User: The target is a bacterial DUF5615 family PIN-like protein.

Target sequence: MKPLDFPLLADENIHPEVIVYLRESGYDIVSVSERGLSGQSDDAILNIAFQDRRIILTHDSDFGRLAILQDLPFVGIIYLRPGHIQASFTIKTIEVIQKQALSVQEKFILVAERTGNSVKIRLRQR

Starting binder: SEEERLEAGRAYIELLIRSARKLRDKQELVNYMAMAAKYILQKYGSKELAEEFIRKMAEVIASR

Structure prediction before any mutation:
Amino acid sequence: MKPLDFPLLADENIHPEVIVYLRESGYDIVSVSERGLSGQSDDAILNIAFQDRRIILTHDSDFGRLAILQDLPFVGIIYLRPGHIQASFTIKTIEVIQKQALSVQEKFILVAERTGNSVKIRLRQR
Amino acid sequence: SEEERLEAGRAYIELLIRSARKLRDKQELVNYMAMAAKYILQKYGSKELAEEFIRKMAEVIASR
């Protein structure tokens, strides 16, 4: 299954235009803000995402560290790095993920890190 | 130009409304409306565009 084909929960630091871009591209996405969950702790968001069978889309946070160190259940986590004030920067990072023919199972952590015009993708499958 | 900016703003509103129709929960739609209206004000500096968006969103929310 491709990483972005899972239902997505976007962390509150994901630019609203990125949310709209993904939704209009046919992805199943809701945001922490749309769910009325702004200000919840990372471990609360992680639990809600698992209960909803959604992967977390975020720029930064302790989701992966919390899941591993506290052995908390998760479906998947996608890091889009770095964050940026312009949505077009983050959308370019997402486009590289879309172009990669990645296949993942539940319990994956994907890091997409953009430097200049280059994006490096690192995948950890648990 | 101002005309180009307002035209772009109206096109963006239509994109936002299409996105809203994919949300089924009424509370999600209310939260979405508040966030997106604030973003329209920040991006375009136009109360008229924000008010137009809110009117259209009221129709979407009422349809739930």
């Amino acid at each position: 299954m491709k990483p972005l084909d899972f239902p997505l929960l976007a962390d509150e630091n994901i630019h609203p235009e990125v949310i709209v871009y993904l939704r209009e591209s046919g992805y199943d996405i809701v945001s922490v803000s749309e769910r009325g969950l702004s200000g919840q702790s990372d471990d609360a968001i992680l639990n809600i995402a698992f209960q909803d069978r959604r992967i977390i889309l975020t720029h930064d946070s302790d989701f992966g560290r919390l899941a591993i160190l506290q052995d908390l259940p998760f479906v998947g986590i996608i890091y889009l790095r770095p964050g940026h004030i312009q949505a077009s920067f983050t959308i370019k990072t997402i486009e590289v993920i879309q172009k990669q023919a990645l296949s993942v199972q539940e319990k994956f952590i994907l890091v997409a890190e953009r430097t200049g015009n280059s994006v490096k993708i690192r995948l950890r499958q648990r | 130009s101002e005309e180009e900016r307002l035209e772009a703003g109206r096109a963006y509103i239509e994109l936002l409304i299409r996105s809203a129709r994919k949300l089924r929960d009424k509370q999600e739609l209310v939260n979405y409306m508040a966030m997106a209206a604030k973003y329209i004000l920040q991006k375009y500096g136009s109360k008229e565009l924000a008010e137009e968006f809110i009117r259209k969103m009221a129709e979407v929310i009422a349809s739930r």

Reply: All structures and binding effects here are computed, and none is an experimental finding.

User: What happens with binder mutations Arg18 to Tyr and Lys22 to Arg?

Reply: Both original first-helix residues form salt bridges with target Glu24, and Lys22 also hydrogen-bonds to the backbone of target Arg23. Predicted affinity decreases sharply against the starting design, our reference. The variant has no reliable placement. Tyrosine gives up a positive charge beside Glu24, which may matter, though arginine's different shape could also contribute.

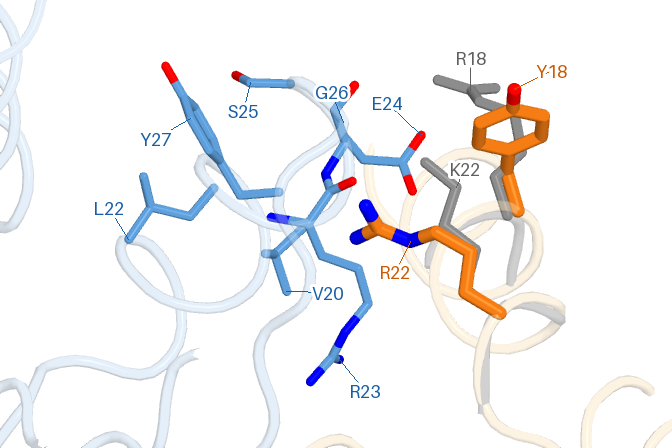
Arg18 to Tyr and Lys22 to Arg overlaid on the reference pose near target Arg23 and Glu24, with old side chains gray, new ones orange and target residues blue. In every panel, a dashed line is a polar contact in that particular model; the discussion ignores those that don't recur across predictions.

User: And Leu15 to Ala with Arg18 to Asn?

Reply: Leu15 lies against target Val20 and Glu24, while Arg18 pairs with that glutamate. There is a large decrease in predicted affinity, and the binding position becomes uncertain. Shortening both side chains probably sacrifices hydrophobic cover and charge pairing together.

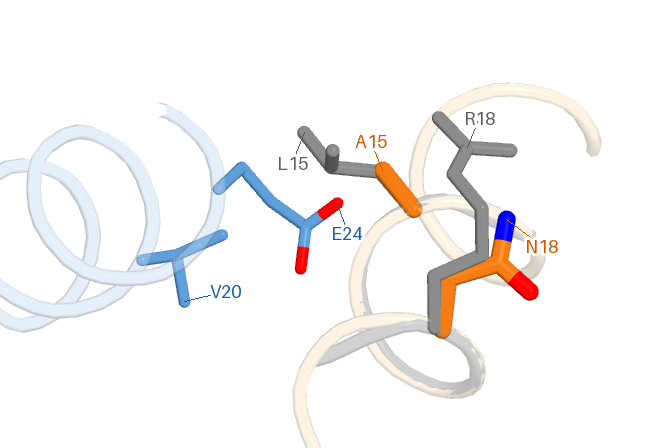
Leu15 to Ala and Arg18 to Asn on the reference pose, beside target Val20 and Glu24.

User: What about Ser19 to Ile and Lys43 to Asp?

Reply: Ser19 hydrogen-bonds to target Arg23 and, through backbone, Glu24. Lys43, in the second helix, makes a salt bridge with target Glu17. Predicted affinity decreases, with no dependable pose. Isoleucine lacks serine's hydroxyl and aspartate could repel Glu17, so either may be responsible.

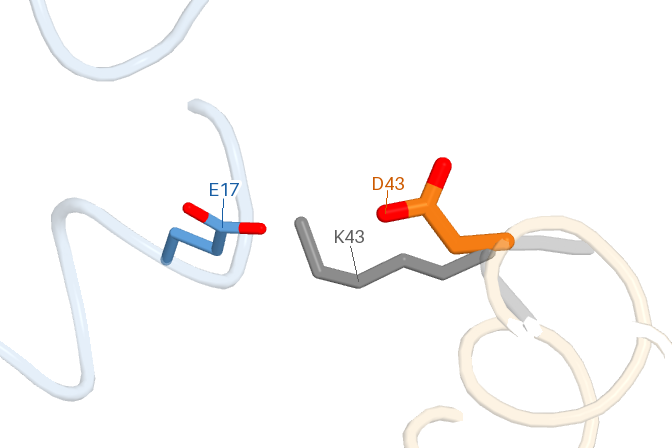
Lys43 to Asp on the reference pose, near target Glu17.

User: Suppose Ser19 goes to Leu and Tyr39 to Trp.

Reply: Ser19 has those same hydrogen bonds, while Tyr39 rests against target His15 and Glu17 and hydrogen-bonds to the latter. The pair decreases predicted affinity substantially. New contacts are unresolved, but both replacements add bulk and remove a hydroxyl, which may disturb closely fitted polar contacts.

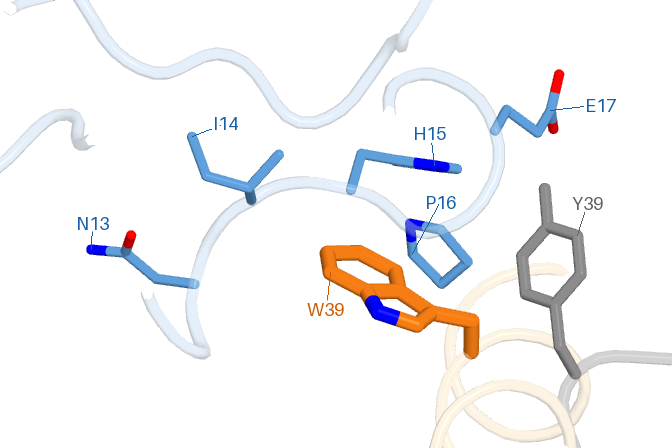
Tyr39 to Trp near target His15, Pro16 and Glu17.

User: How do Glu28 to Pro and Asn31 to Trp fare?

Reply: In the second helix, Glu28 pairs with target Arg35, and Asn31 hydrogen-bonds to the backbone of target Glu34. Predicted affinity decreases steeply, leaving the arrangement unclear. Proline removes the charge and may distort the helix, while tryptophan is unlikely to reproduce the small amide's bond.

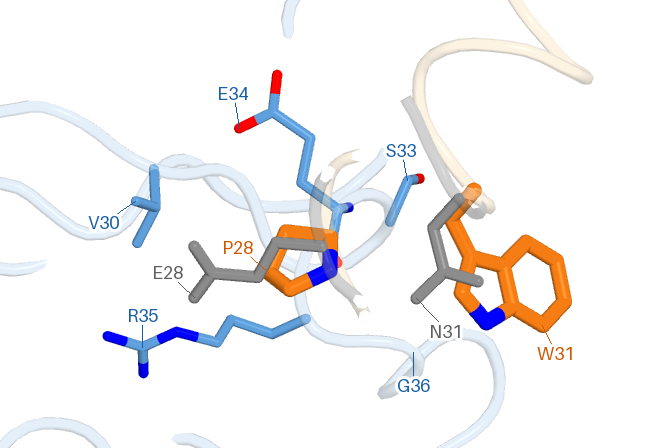
Glu28 to Pro and Asn31 to Trp on the reference pose, near target Glu34 and Arg35.

User: What of Lys22 to Asn and Gln27 to His?

Reply: Lys22 engages target Arg23 and Glu24, whereas Gln27 only grazes target Glu34. This variant shows a decrease in predicted affinity and cannot be placed reliably. Short, neutral asparagine may lack lysine's reach and charge, although histidine's share is unknown.

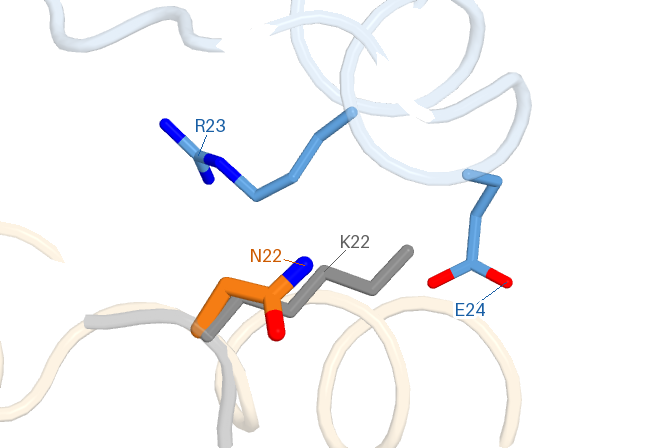
Lys22 to Asn beside target Arg23 and Glu24.

User: And Asn31 to Arg with Lys43 to Tyr?

Reply: Asn31 bonds to the target's Glu34 backbone, and Lys43 pairs with target Glu17. Here predicted affinity decreases greatly, and no trustworthy pose emerges. Tyrosine cannot keep the salt bridge, and arginine may be too long for the backbone contact.

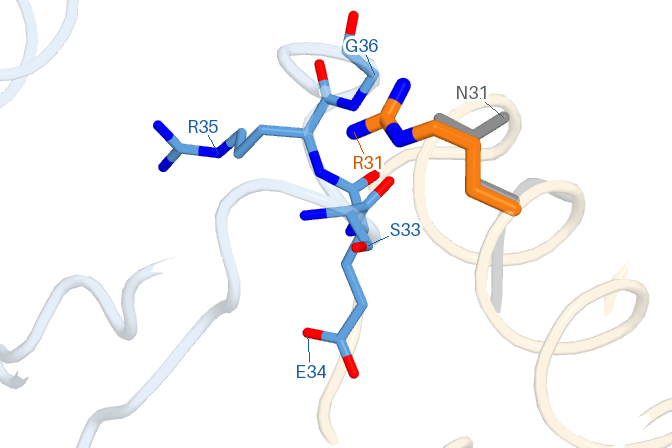
Asn31 to Arg on the reference pose, near target Glu34 and Arg35.

User: What do Met33 to Glu and Ala36 to Tyr do?

Reply: Neither original second-helix residue touches the target consistently. Predicted affinity increases greatly, making this variant the reference. Tyr36 packs against target Pro16 and Val20 and hydrogen-bonds to the Pro16 backbone. Binder Met35 and Tyr39 also gain contact with Pro16, and binder Leu16 with Val20. The ring plausibly covers a hydrophobic patch beyond alanine's reach. Glu33 makes no steady contact, but could help indirectly.

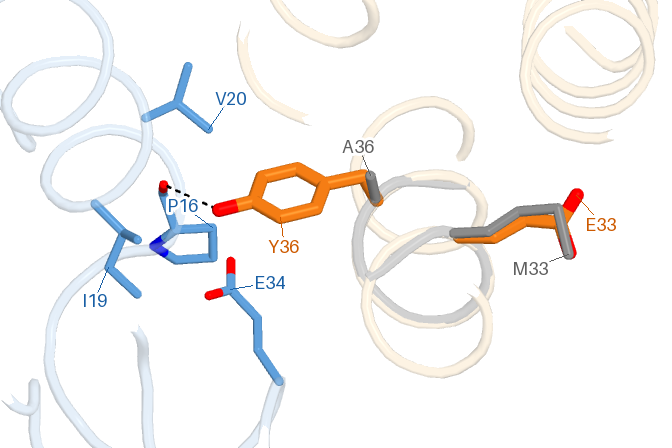
Met33 to Glu and Ala36 to Tyr, with target Pro16, Ile19, Val20 and Glu34.

User: From there, what about Leu23 to Tyr and Tyr39 to Trp?

Reply: Leu23, in the binder's loop, leans on target Arg23. Tyr39 covers target His15, Pro16 and Glu17, hydrogen-bonding to Glu17. A large decrease in predicted affinity follows, with no settled pose. Both variants containing Trp39 lose ground, suggesting tyrosine's size and hydroxyl suit this spot, though neither isolates the mutation.

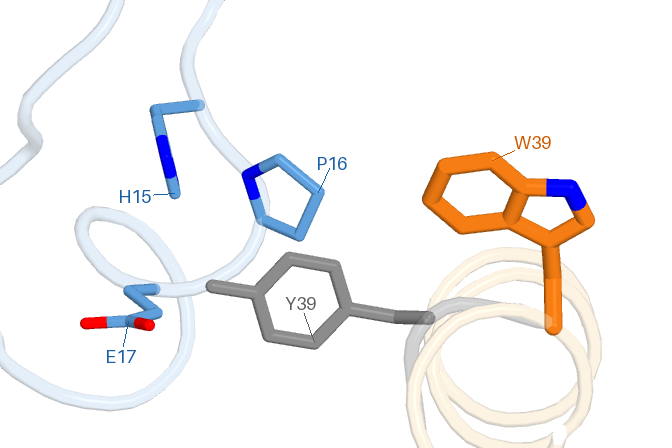
Tyr39 to Trp on the reference pose, beside target His15, Pro16 and Glu17.

User: How about Tyr12 to Met and Tyr32 to Phe?

Reply: Tyr12, in the first helix, just brushes target Glu17, and Tyr32 lies against target Glu34. Predicted affinity increases, so both mutations enter the reference. Met12 now packs against Glu17, while Phe32 keeps the Glu34 contact. Flexible methionine may fit more closely, and the packing at position 32 apparently needs no hydroxyl.

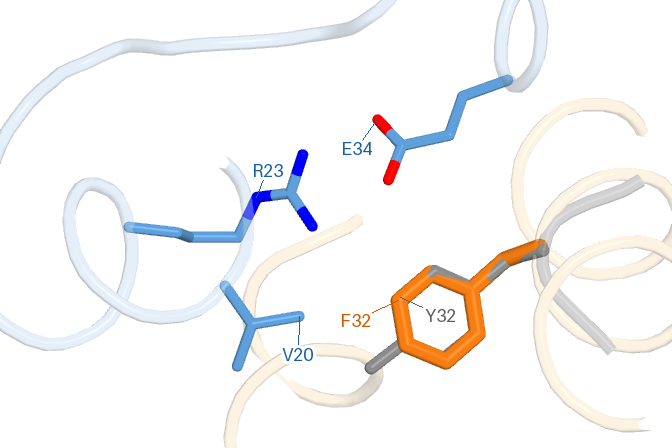
Tyr32 to Phe near target Val20, Arg23 and Glu34.

User: What follows from Glu28 to Arg and Phe32 to His?

Reply: Glu28 forms the salt bridge with target Arg35, and Phe32 sits against target Glu34. Together they decrease predicted affinity markedly. The pose is uncertain, but Arg28 would bring like charges together, and histidine offers a smaller, more polar ring.

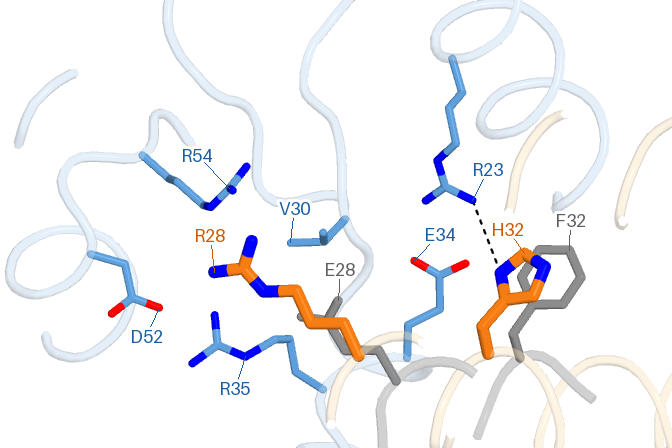
Glu28 to Arg and Phe32 to His near target Arg23, Glu34 and Arg35.

User: And reverting Phe32 to Tyr and Tyr36 to Ala?

Reply: Phe32 contacts target Glu34, while Tyr36 covers target Pro16 and Val20 and bonds to the Pro16 backbone. Predicted affinity decreases heavily. Tyr32 still meets Glu34, but Ala36 makes no steady contact. Binder Leu16 loses target Val20 and binder Met35 loses target Ser33, although binder Arg18 gains packing on target Glu24. With Glu33 still present and Tyr32 tolerated earlier, the missing ring at 36 is the likeliest cause.

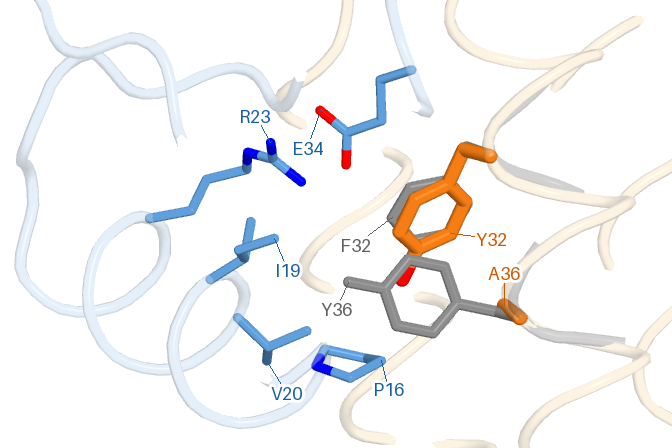
Phe32 to Tyr and Tyr36 to Ala, with target Pro16, Val20 and Glu34.

User: What about Ser19 to Gln and Phe32 to Lys?

Reply: Ser19 now touches target Val20 besides bonding to Arg23 and Glu24, and Phe32 rests on target Glu34. The decrease in predicted affinity is large, and the placement unreliable. Glutamine is polar like serine, so size may be the limit at 19. Lysine could pair with Glu34, but gives up the ring's packing surface.

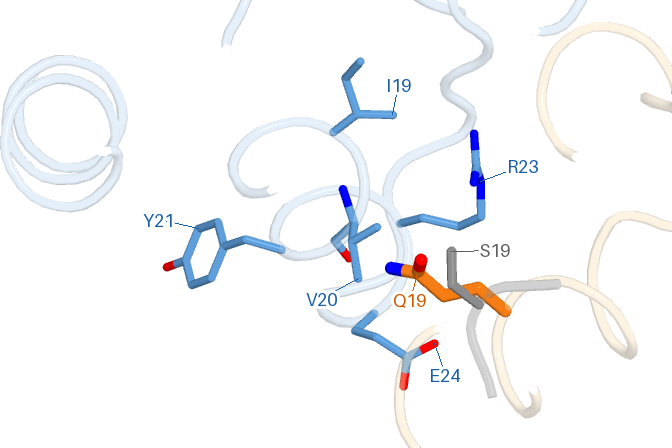
Ser19 to Gln on the reference pose, near target Val20, Arg23 and Glu24.

User: And Leu15 to Ile with Glu28 to Arg?

Reply: Leu15 packs against target Val20 and Glu24, and Glu28 pairs with target Arg35. Predicted affinity decreases strongly, without a clear pose. Charge repulsion is again plausible, though isoleucine's branching near the backbone may also suit the helix less well.

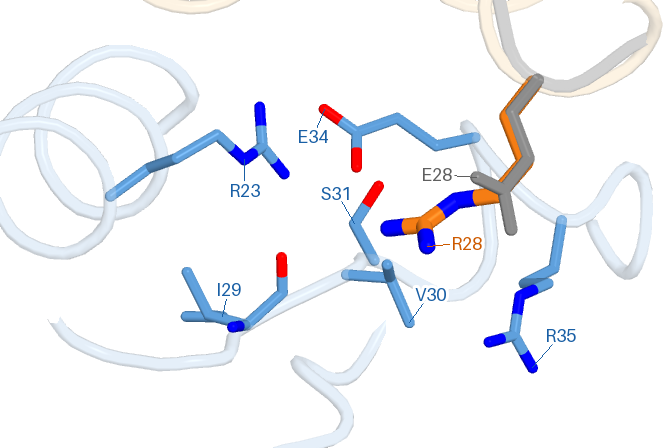
Glu28 to Arg on the reference pose, near target Val30, Glu34 and Arg35.

User: What happens with Leu15 to Ala and Leu23 to Met?

Reply: Leu15 meets target Val20 and Glu24, and Leu23 meets target Arg23. This combination greatly decreases predicted affinity and leaves the pose in doubt. Alanine probably uncovers Val20, but methionine's effect cannot be separated.

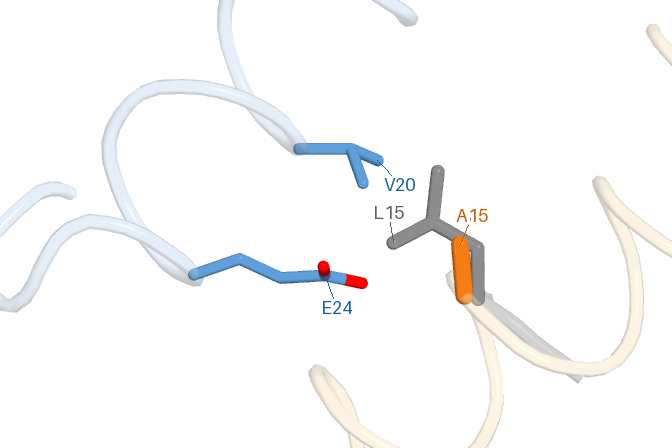
Leu15 to Ala beside target Val20 and Glu24.

User: How do Leu16 to Ala and Ala37 to Ser fare?

Reply: Leu16, in the first helix, packs against target Val20, while Ala37, in the second, has no consistent contact. Predicted affinity increases, and this becomes the reference. Ala16 only skims Val20, and Ser37 stays out of steady contact. Binder Phe32 gains Val20, Arg18 gains packing on target Glu24, and Lys22 bonds to the Glu24 backbone. However, binder Ser19 and Tyr36 lose their backbone hydrogen bonds, and Met35 lacks its contact with target Ser33. A smaller residue at 16 may let the helices settle differently, but these trades do not clearly explain the gain.

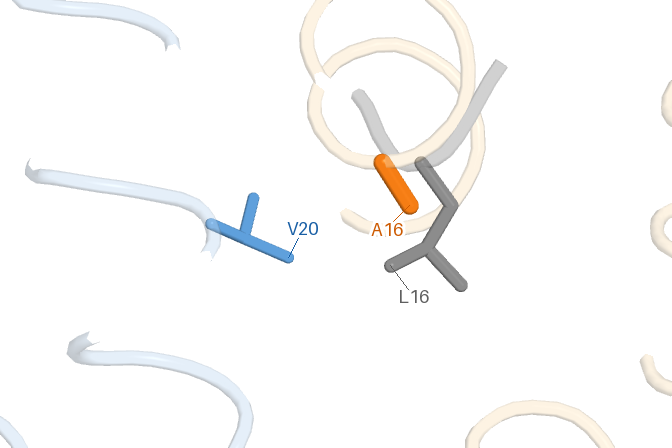
Leu16 to Ala beside target Val20.

User: What about Arg18 to Asn and Glu28 to Arg?

Reply: Arg18 pairs with target Glu24, while Glu28 touches target Val30 and pairs with Arg35. Predicted affinity decreases sharply, and no reliable pose remains. Removing salt bridges from both helices is a likely reason.

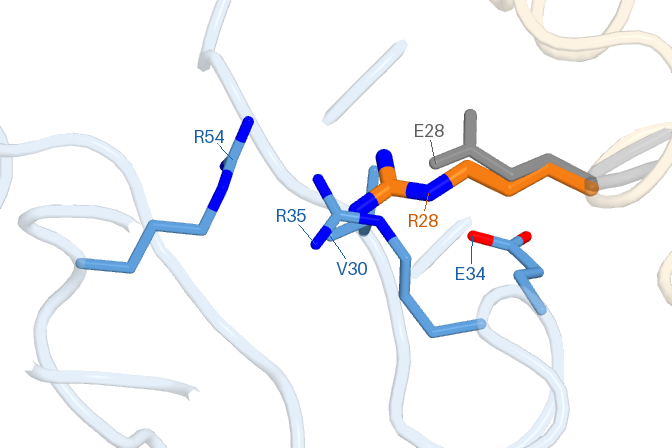
Glu28 to Arg on the reference pose, near target Val30, Glu34 and Arg35.

User: Which design comes out best?

Reply: The one carrying Tyr12 to Met, Leu16 to Ala, Tyr32 to Phe, Met33 to Glu, Ala36 to Tyr and Ala37 to Ser. Its predicted affinity is far above the starting binder's, and its interface is modelled confidently.

Final sequence: SEEERLEAGRAMIELAIRSARKLRDKQELVNFEAMYSKYILQKYGSKELAEEFIRKMAEVIASR

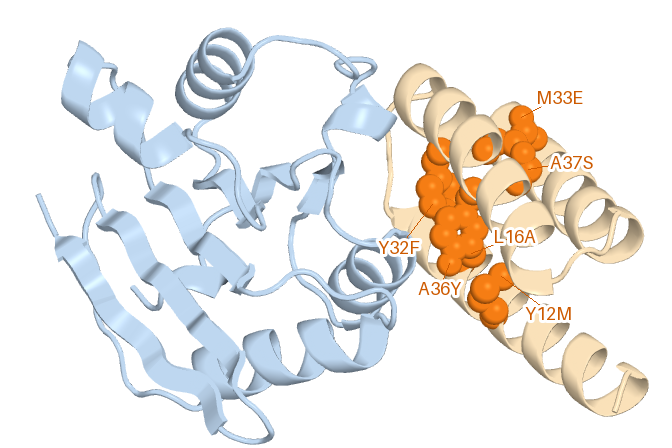
The final complex, target pale blue and binder pale orange, with side chains that differ from the start as orange spheres.

User: What does this target want from a binder?

Reply: The predictions favor hydrophobic cover over target Pro16 and Val20, especially from binder Tyr36, supported by Leu15, Phe32 and Met35. Binder Tyr39 adds a ring and a hydroxyl beside target His15 and Glu17.

Around that patch, they favor complementary charges: binder Arg18 opposite target Glu24, Lys43 opposite target Glu17, and Glu28 opposite target Arg35. Binder Ser19, Lys22 and Leu23 hold target Arg23, while Asn31 supplies a small amide for the target's Glu34 backbone.

They disfavor losing or reversing those charges, enlarging binder positions 19, 31 or 39, shrinking 15 or 36, and putting histidine or lysine at 32, whereas alanine is accommodated at 16. Because every variant pairs mutations, these individual preferences remain inferences.